A single arginine stands out on the surface this binder covers: it is the only arginine in the site, at one edge of a patch made mostly of small, greasy strand residues. Further along come a tyrosine and a methionine on a helix, then loops carrying two histidines and an aspartate. The target is an AMP-binding enzyme from Phenylobacterium, or perhaps one domain of it. Every structure and every outcome described here is computed, not measured at the bench, and whether any of these designs really binds is unknown.

Target sequence: MLRGHHAVAEAAVVGALVEGKAESLWAFVTPDPDIMASDVLAADLKGYMRREIGEHGVPAVVIFGPLPKTHSGEVVRPVLHRIAQTGEPGDVSGLADPAVGPALAKLRADALAG

Starting binder: SEEERELDDRRFAKYYAQRKAVIDAVRRLVEEAPGGPEARFLRILLRALEEGLQDAVRRYEARRAQ

Co-folded model of the target and the binder:
């Protein structure tokens, strides 16, 4: 069983409404460099969280990818919230790498299509 | 409308309570595993959850202020 701590380099969590449902938890996760993102890793992380902190702490959606950051390294949470809520990153001009916004939007679309 | 605001207030109160309980649970796990690789993951998770809830509060307050 994967231990979640060695598989995750950083993470951010937002709450978002999907299709009129109650607000749910979305996790955006950057794996450690040696770890490949996969549905197996997502399931392992969810299983760990369910076991340790209960069902309400389990993200409904886990997206593996880079986090949107300012030039100073701060996570730009509005971009994450917009992607979770609407599928689009919105204004990315404050990001050190604006391409992270569209990349996460695509990853979200791919994750929800399956 | 006033009805939509009241529903949003009730939904947010429930959401806040649930998220706070999760944060408290994770904080206790950090205290029980003070070192090593488990503690690193739990601290990353704890910070992510705390920042997420703070953001949710700010967004709720912004909706209420208009």
């Amino acid at each position: 069983m994967l231990r979640g701590h060695h598989a995750v380099a950083e993470a951010a969590v937002v709450g978002a409404l999907v299709e009129g449902k109650a607000e749910s938890l979305w996790a955006f996760v950057t794996p450690d460099p040696d770890i490949m993102a996969s549905d197996v890793l997502a399931a392992d992380l969810k299983g760990y969280m369910r076991r340790e902190i209960g069902e309400h702490g389990v993200p409904a959606v886990v997206i593996f990818g880079p986090l949107p950051k300012t030039h100073s390294g701060e996570v730009v949470r509005p971009v994450l919230h917009r992607i979770a809520q609407t599928g689009e990153p919105g204004d990315v001009s404050g990001l050190a790498d604006p391409a992270v916004g569209p990349a996460l939007a695509k990853l979200r679309a791919d994750a929800l299509a399956g | 409308s006033e009805e939509e605001r009241e529903l949003d207030d009730r939904r947010f109160a429930k959401y806040y309570a649930q998220r706070k309980a999760v944060i408290d649970a994770v904080r206790r796990l950090v205290e029980e595993a003070p070192g090593g690789p488990e503690a690193r993951f739990l601290r990353i998770l704890l910070r992510a959850l705390e920042e997420g809830l703070q953001d949710a509060v700010r967004r709720y307050e912004a909706r209420r202020a208009q």

The arginine is the target's R77, the greasy strand runs from A9 to V14, the helix carries Y48 and M49, and the loops hold H5, H6 and D32. The binder is a 66-residue minibinder that uses two helices. In the model, its helix 1 lies along the target's L25, I53, H56 and G57, while its helix 2 crosses the loops, Y48 and the strand before reaching R77. Each round changes one or two binder residues in the running best.

Round 1 tries E38P+A48V, both on helix 2. The binder's E38 lies against the target's H5, and its A48 sits over A11, A12 and V13. One would expect the E38P+A48V variant to bind the target more weakly than the running best, so the start carries on. The model settles on no clear placement for either new side chain. Valine's extra bulk may be hard to fit over the strand, but the pair leaves the blame unassigned.

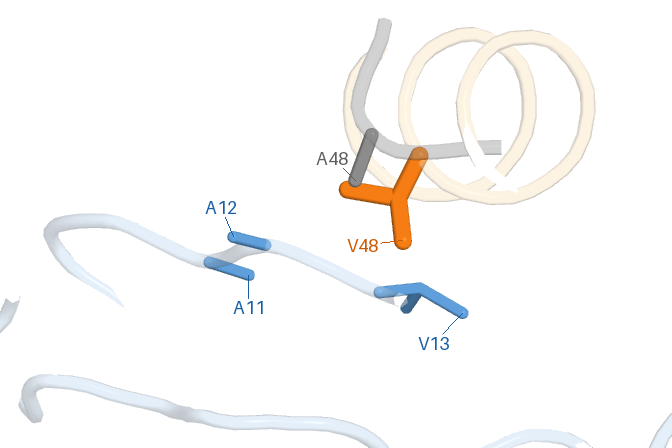
A48V on the binder, near the target's A11, A12 and V13; the old side chain is gray, the new one orange and the target's residues blue. Each close-up shows one of several predicted models, with close polar atoms joined by dashes; the text counts only contacts that most of the models share.

Round 2 tests A48L by itself, at the same alanine over A11, A12 and V13. A48L in the binder is expected to lower affinity for the target, and the start remains the running best. Again the new side chain finds no reliable position. Since leucine is much larger than alanine, size is the likely problem.

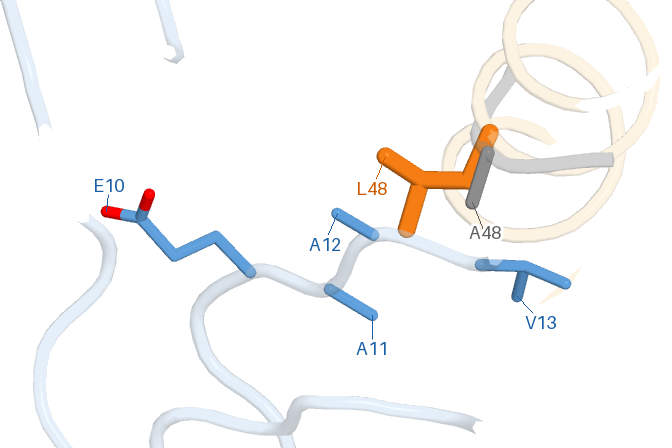
A48L laid onto the earlier design's pose, with the target's E10, A11, A12 and V13.

Round 3 pairs E51A+R59Y. The binder's E51 only grazes the target's R77, and R59, near the end of helix 2, rests on H81. Predicted affinity following E51A+R59Y, with the running best as reference, increases, and the variant becomes the new running best. A51 now touches R77, Y59 keeps the contact with H81, and V22 on helix 1 also reaches I53. An aromatic ring may suit the histidine, though this round can't separate the two mutations.

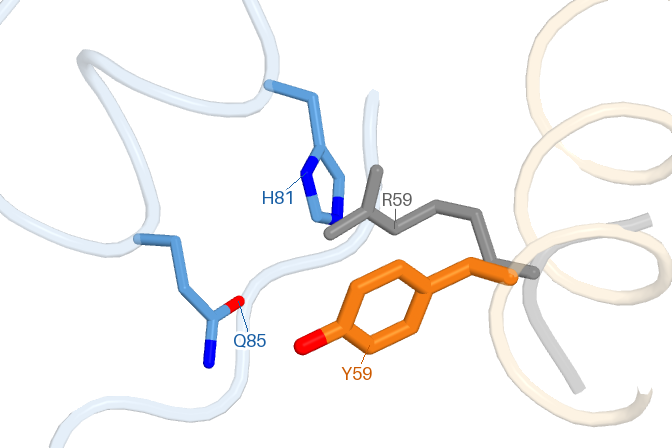
R59Y on the binder, beside the target's H81 and Q85.

Round 4 puts the glutamate back with A51E, at the position now resting on R77. One would expect the A51E variant to bind the target more tightly than the running best, and it is carried forward. E51 lies against R77, and I44 gains a contact with V8. A negative side chain beside a positive one is the plausible reason. Because undoing E51A helps, the gain in round 3 more likely came from R59Y.

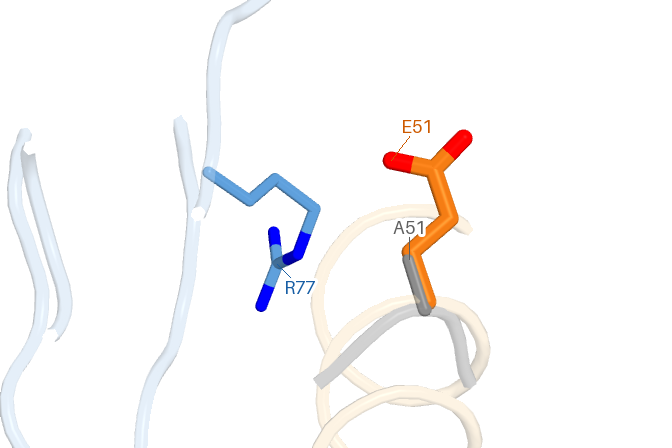
A51E on the binder, facing the target's R77.

Round 5 moves to helix 1 with V22T. The binder's V22 sits against the target's I53, H56 and G57. V22T is expected to raise affinity for the target, and it becomes the running best. T22 keeps I53 and G57 and forms a hydrogen bond with H56. Nearby, Q18 now touches H56, R19 hydrogen-bonds to that residue's backbone and F12 meets E23, while L49 loses V13. Threonine is about valine's size but polar, which probably lets it satisfy the histidine.

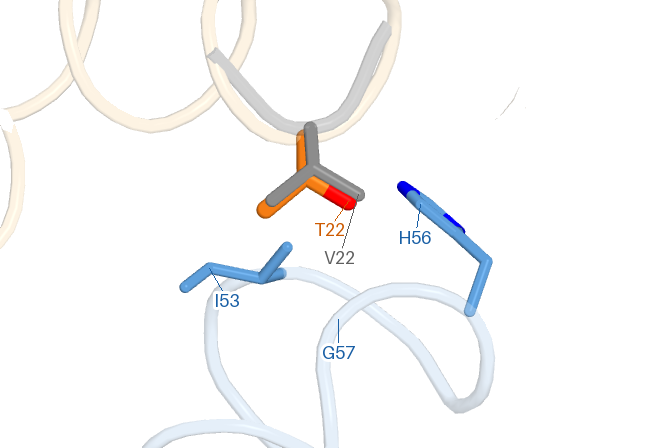
V22T on the binder, near the target's I53, H56 and G57.

Round 6 tries G52N. This glycine on helix 2 has only slight contact with the target's V13 and R77. Predicted affinity following G52N, with the running best as reference, decreases sharply, so the mutation is dropped. N52 does touch V13 and hydrogen-bonds to its backbone, but the whole pose shifts: F12, Q18 and R19 lose their new contacts with E23 and H56, while P37, E38 and F41 move onto D34, L41 and I35. The local gain seems not to repay the losses on helix 1.

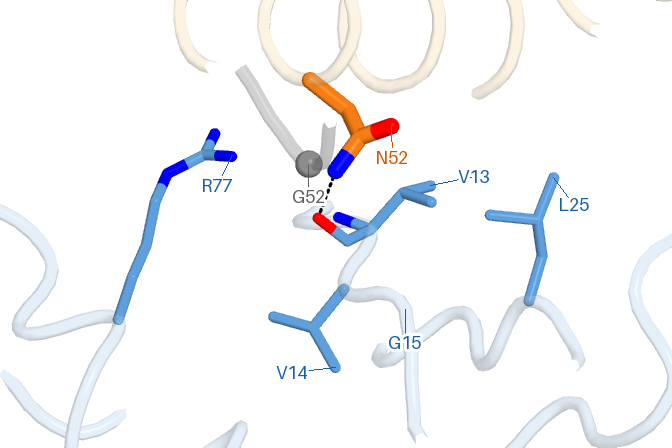
G52N on the binder, with the target's V13, V14, G15, L25 and R77.

Round 7 tests A25E, at a helix 1 alanine that just meets the target's I53. One would expect the A25E variant to bind the target far more weakly than the running best, which stays in place. E25 does lie against I53, but a charged side chain gains little from a greasy neighbor, and that is the likely cost.

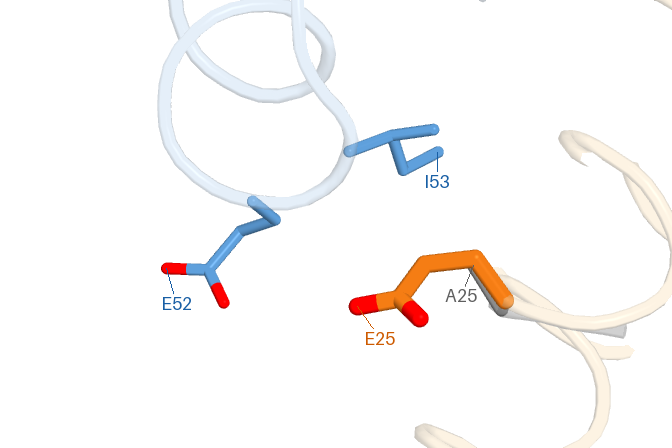
A25E on the binder, near the target's E52 and I53.

Round 8 tries R19K. The binder's R19 lies along the target's L25 and hydrogen-bonds to the backbone of H56. R19K is expected to lower affinity for the target by a wide margin, and it is not kept. The lysine has no settled position in the model. It keeps the positive charge but has fewer groups for hydrogen bonding, so charge alone is probably not enough here.

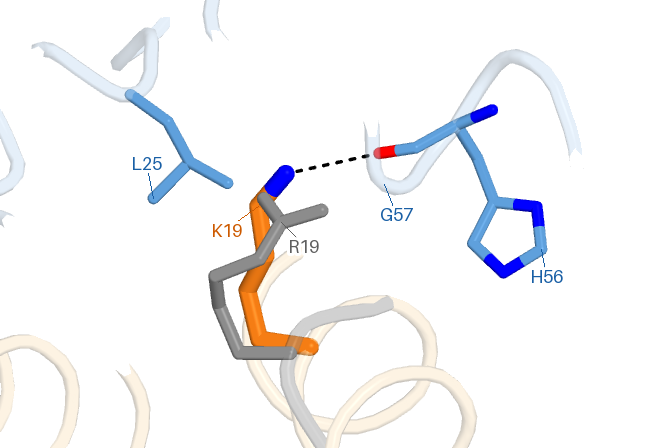
R19K on the binder, with the target's L25, H56 and G57.

Round 9 combines L42I+L49H on helix 2. The binder's L42 covers the target's Y48, and L49 is only lightly in touch with V13. Predicted affinity following L42I+L49H, with the running best as reference, falls far, and the running best is unchanged. I42 still covers Y48. H49 reaches V13, I53 and G57 and hydrogen-bonds to the G57 backbone, and E51 forms a salt bridge with R77. Yet R19 and T22 both lose their hydrogen bonds to H56. A polar histidine among greasy neighbors may be the trouble, but the pair is not separated.

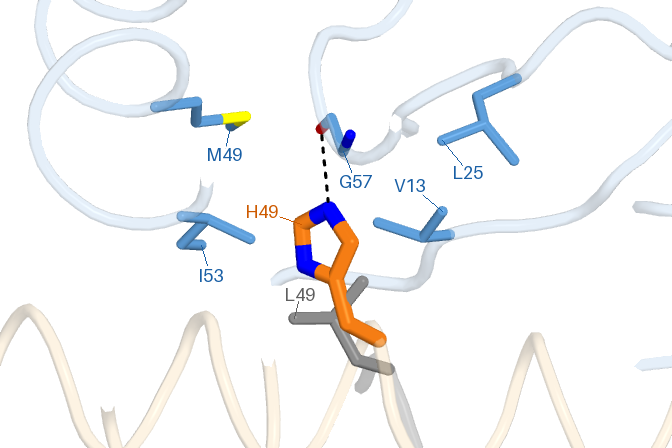
L49H on the binder, near the target's V13, L25, M49, I53 and G57.

Round 10 pairs T22P+G52N. The binder's T22 touches I53 and G57 and hydrogen-bonds to H56; G52 again has little contact with V13 and R77. One would expect the T22P+G52N variant to bind the target more tightly than the running best, and it takes over that role. P22 rests on I53, H56 and G57, while N52 lies on V13 and V14 and hydrogen-bonds to the backbone of G15. Y15 and R19 now engage E23, by a hydrogen bond and a salt bridge, although D55 loses R77 and Y59 loses H81. The asparagine that fails in round 6 is tolerated here, so its effect seems to depend on its surroundings; proline's own share is unknown.

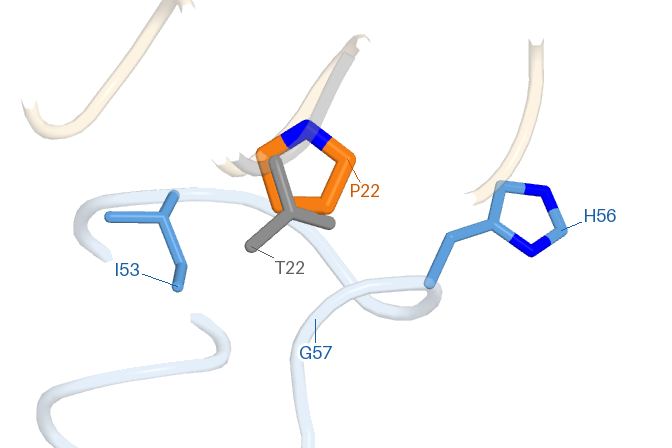
T22P on the binder, against the target's I53, H56 and G57.

Round 11 tries E38Y+L45K. The binder's E38 forms a salt bridge with the target's R3 and touches H5 and Y48, and L45 covers M49. E38Y+L45K is expected to lower affinity for the target greatly, and the pair is discarded. Neither new side chain is placed with confidence. Trading leucine for a charged lysine over a greasy methionine is a likely cost, as is the loss of E38's charge.

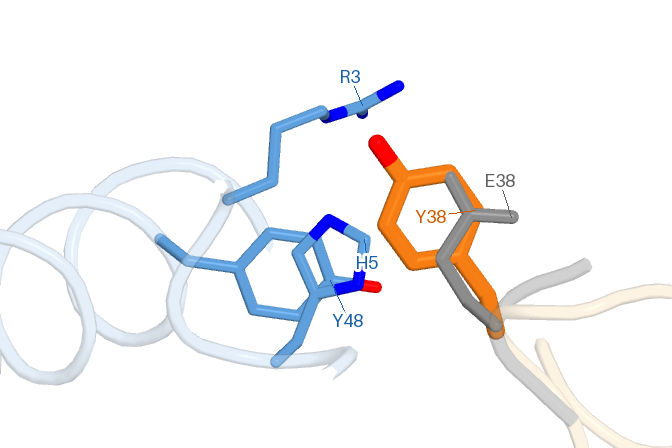
E38Y laid onto the earlier design's pose, with the target's R3, H5 and Y48.

Round 12 tests F41Y+N52F. The binder's F41 fills a spot among the target's H5, V8, L45 and Y48, and N52 holds V13, V14 and the G15 backbone. Predicted affinity following F41Y+N52F, with the running best as reference, drops steeply, so nothing changes. The pose shifts. Y41 moves among V29, I35, L41, L45 and F64, hydrogen-bonding to the backbones of D32 and I35; F52 covers V13, V14 and L25; and E38 ends up close to D44, where like charges should repel.

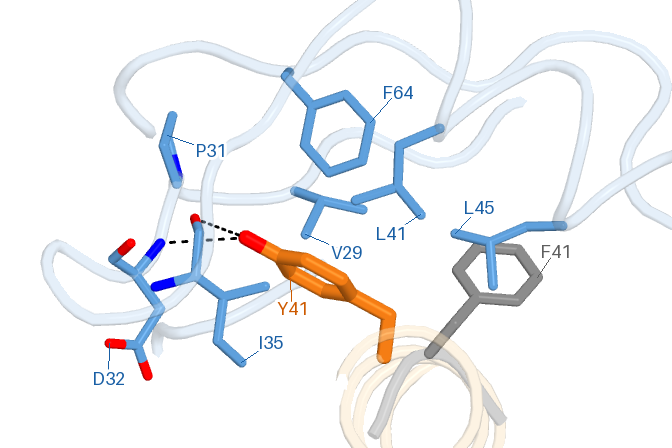
F41Y, with the old binder laid onto the new pose, near the target's V29, P31, D32, I35, L41, L45 and F64.

Round 13 makes Q18Y+V30I on helix 1. The binder's Q18 rests on the target's H56, while V30 has no lasting contact. One would expect the Q18Y+V30I variant to bind the target more tightly than the running best, and it is carried forward. Y18 stays on H56, where A21 joins it; D55 regains R77, P22 gives up I53, and I30 still touches nothing steadily. An aromatic ring against the histidine is the likelier source of the gain, though V30I can't be excluded.

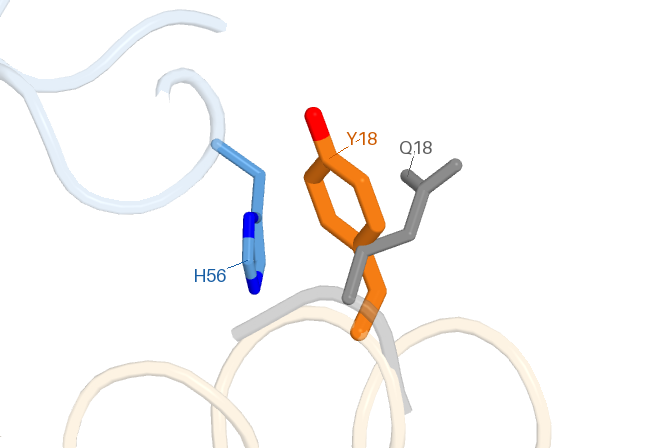
Q18Y on the binder, beside the target's H56.

Round 14 tries R40Q+F41Y. The binder's R40 forms a salt bridge with the target's D32 and hydrogen-bonds to the V8 backbone; F41 nestles among H6, V8, L45, Y48 and M49. R40Q+F41Y is expected to lower affinity for the target by a large margin, and the running best stands. Q40 has no steady contact, and Y41 keeps only V8, L45 and Y48. Losing the charge that pairs with D32 is a reasonable explanation.

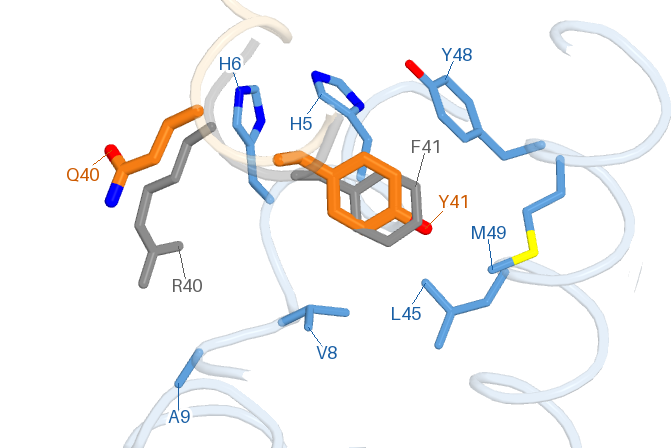
F41Y and R40Q on the binder, with the target's H5, H6, V8, A9, L45, Y48 and M49.

Round 15 combines E38F+F41Y. The binder's E38 hydrogen-bonds to H6 and touches Y48, and F41 sits in the same greasy spot as before. Predicted affinity following E38F+F41Y, with the running best as reference, decreases, and the pair is set aside. F38 lies on D44, L45 and Y48, while Y41 swings over to V29, P31, D32 and F64 and hydrogen-bonds to D32. The pose shifts with them, and R19 loses the H56 backbone, which may outweigh the new contacts.

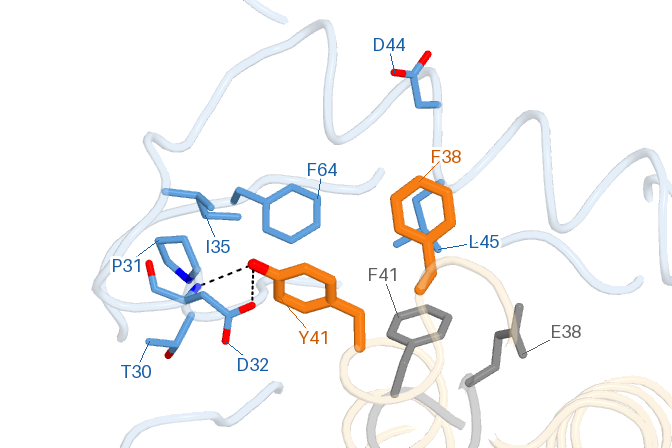
F41Y and E38F on the binder, near the target's T30, P31, D32, I35, D44, L45 and F64.

Round 16 tries L29Y+E38T. The binder's L29 touches the target's E52, and E38 holds H6 and Y48. One would expect the L29Y+E38T variant to bind the target far more weakly than the running best, which is kept. Y29 moves to Y48 and T38 to L41 as the pose shifts, and A21 and P22 both leave H56. That lost footing on helix 1 may matter, but the contacts don't show which mutation causes it.

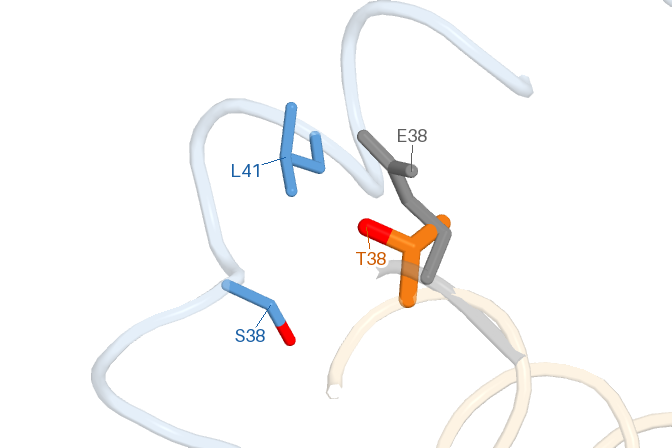
E38T, with the old binder laid onto the new pose, near the target's S38 and L41.

Round 17 pairs A25N+F41E. The binder's A25 rests on I53, and F41 is still surrounded by H6, V8, L45, Y48 and M49. A25N+F41E is expected to lower affinity for the target, so it goes no further. N25 hydrogen-bonds to the I53 backbone, and E41 does the same with A7 and V8, but E41 gives up L45, Y48 and M49 and sits close to D32. Repulsion between those two negative charges is a likely part of the cost.

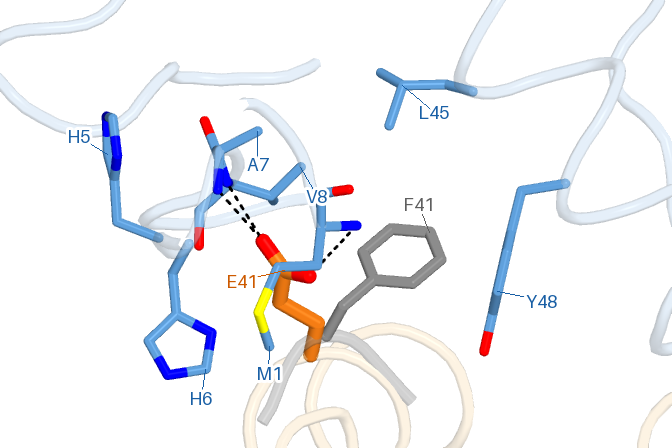
F41E on the binder, with the target's M1, H5, H6, A7, V8, L45 and Y48.

Round 18 tests A48G+D55K. The binder's A48 covers A12 and V13, and D55 forms a salt bridge with R77. Predicted affinity following A48G+D55K, with the running best as reference, decreases strongly, and the running best holds. G48 has only faint contact with A11 and V13, and K55 places a positive charge close to the positive R77, which is probably costly.

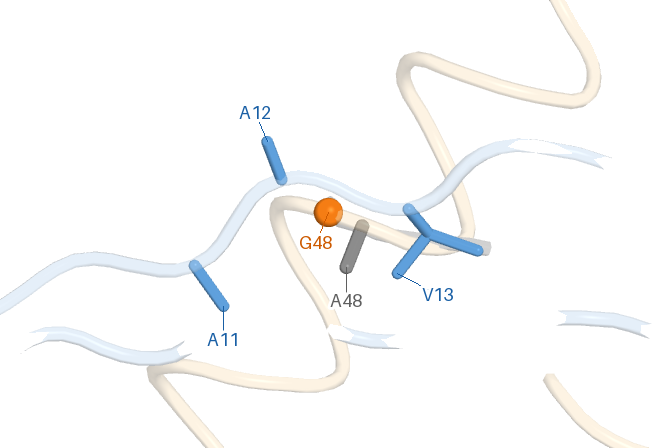
A48G on the binder, over the target's A11, A12 and V13.

Round 19 tries R40F alone, at the arginine that pairs with D32 and hydrogen-bonds to the V8 backbone. One would expect the R40F variant to bind the target more weakly than the running best, and it is not adopted. F40 lies on H6, and F41 gains L2, but a phenylalanine can't replace the charge facing D32.

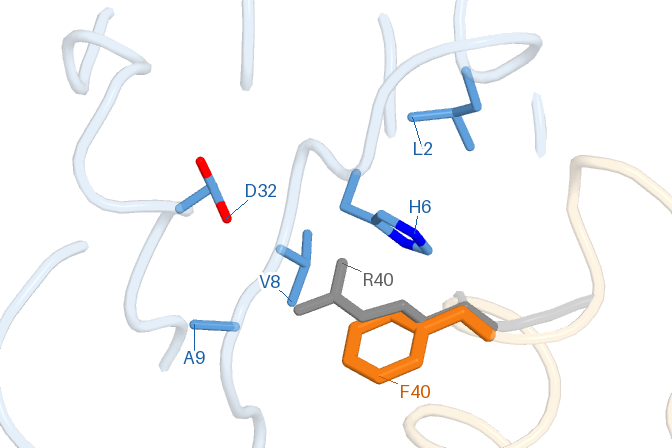
R40F on the binder, near the target's L2, H6, V8, A9 and D32.

The overall best is therefore the design from round 13, which differs from the start by Q18Y, V22P, V30I, G52N and R59Y. It is predicted to bind far more tightly than the start.

Best design: SEEERELDDRRFAKYYAYRKAPIDAVRRLIEEAPGGPEARFLRILLRALEENLQDAVRYYEARRAQ

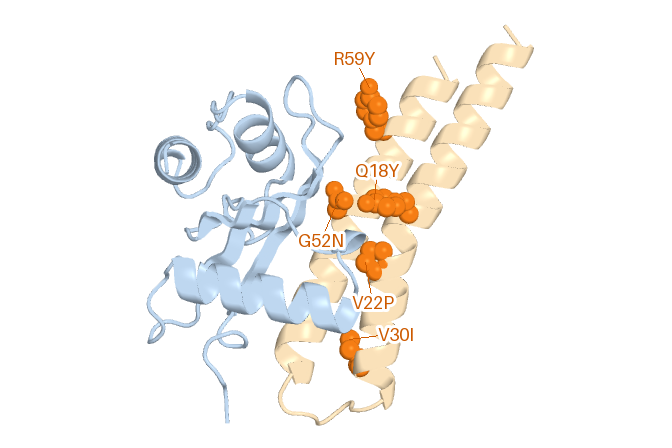
The whole final complex, target pale blue and binder pale orange, with the side chains that differ from the start as orange spheres.

What the predictions favor is a binder that matches each part of this surface in kind. Facing H56, helix 1 does well with an arginine at 19, which lysine can't replace, and apparently with a tyrosine at 18. Position 22 improves from valine to threonine, and then to proline in company with N52. Position 25, over I53, favors a small, uncharged alanine. On helix 2, position 40 wants an arginine for D32, and position 41 seems to want a phenylalanine among V8, L45, Y48 and M49, though its replacements were always tested in pairs. E38 also looks worth keeping, with the same caution. Leucines at 42, 45 and 49 suit their greasy surroundings, again judged only from pairs. Over the A11 to V13 strand, alanine at 48 fits best: leucine is too much, and valine and glycine fare no better in their pairs. Near R77, acidic side chains at 51 and 55 are favored. The things to avoid are bulk over the strand, charge against I53, negative charge near D32, positive charge near R77, and any local gain, like asparagine at 52 beside T22, that shifts the whole pose.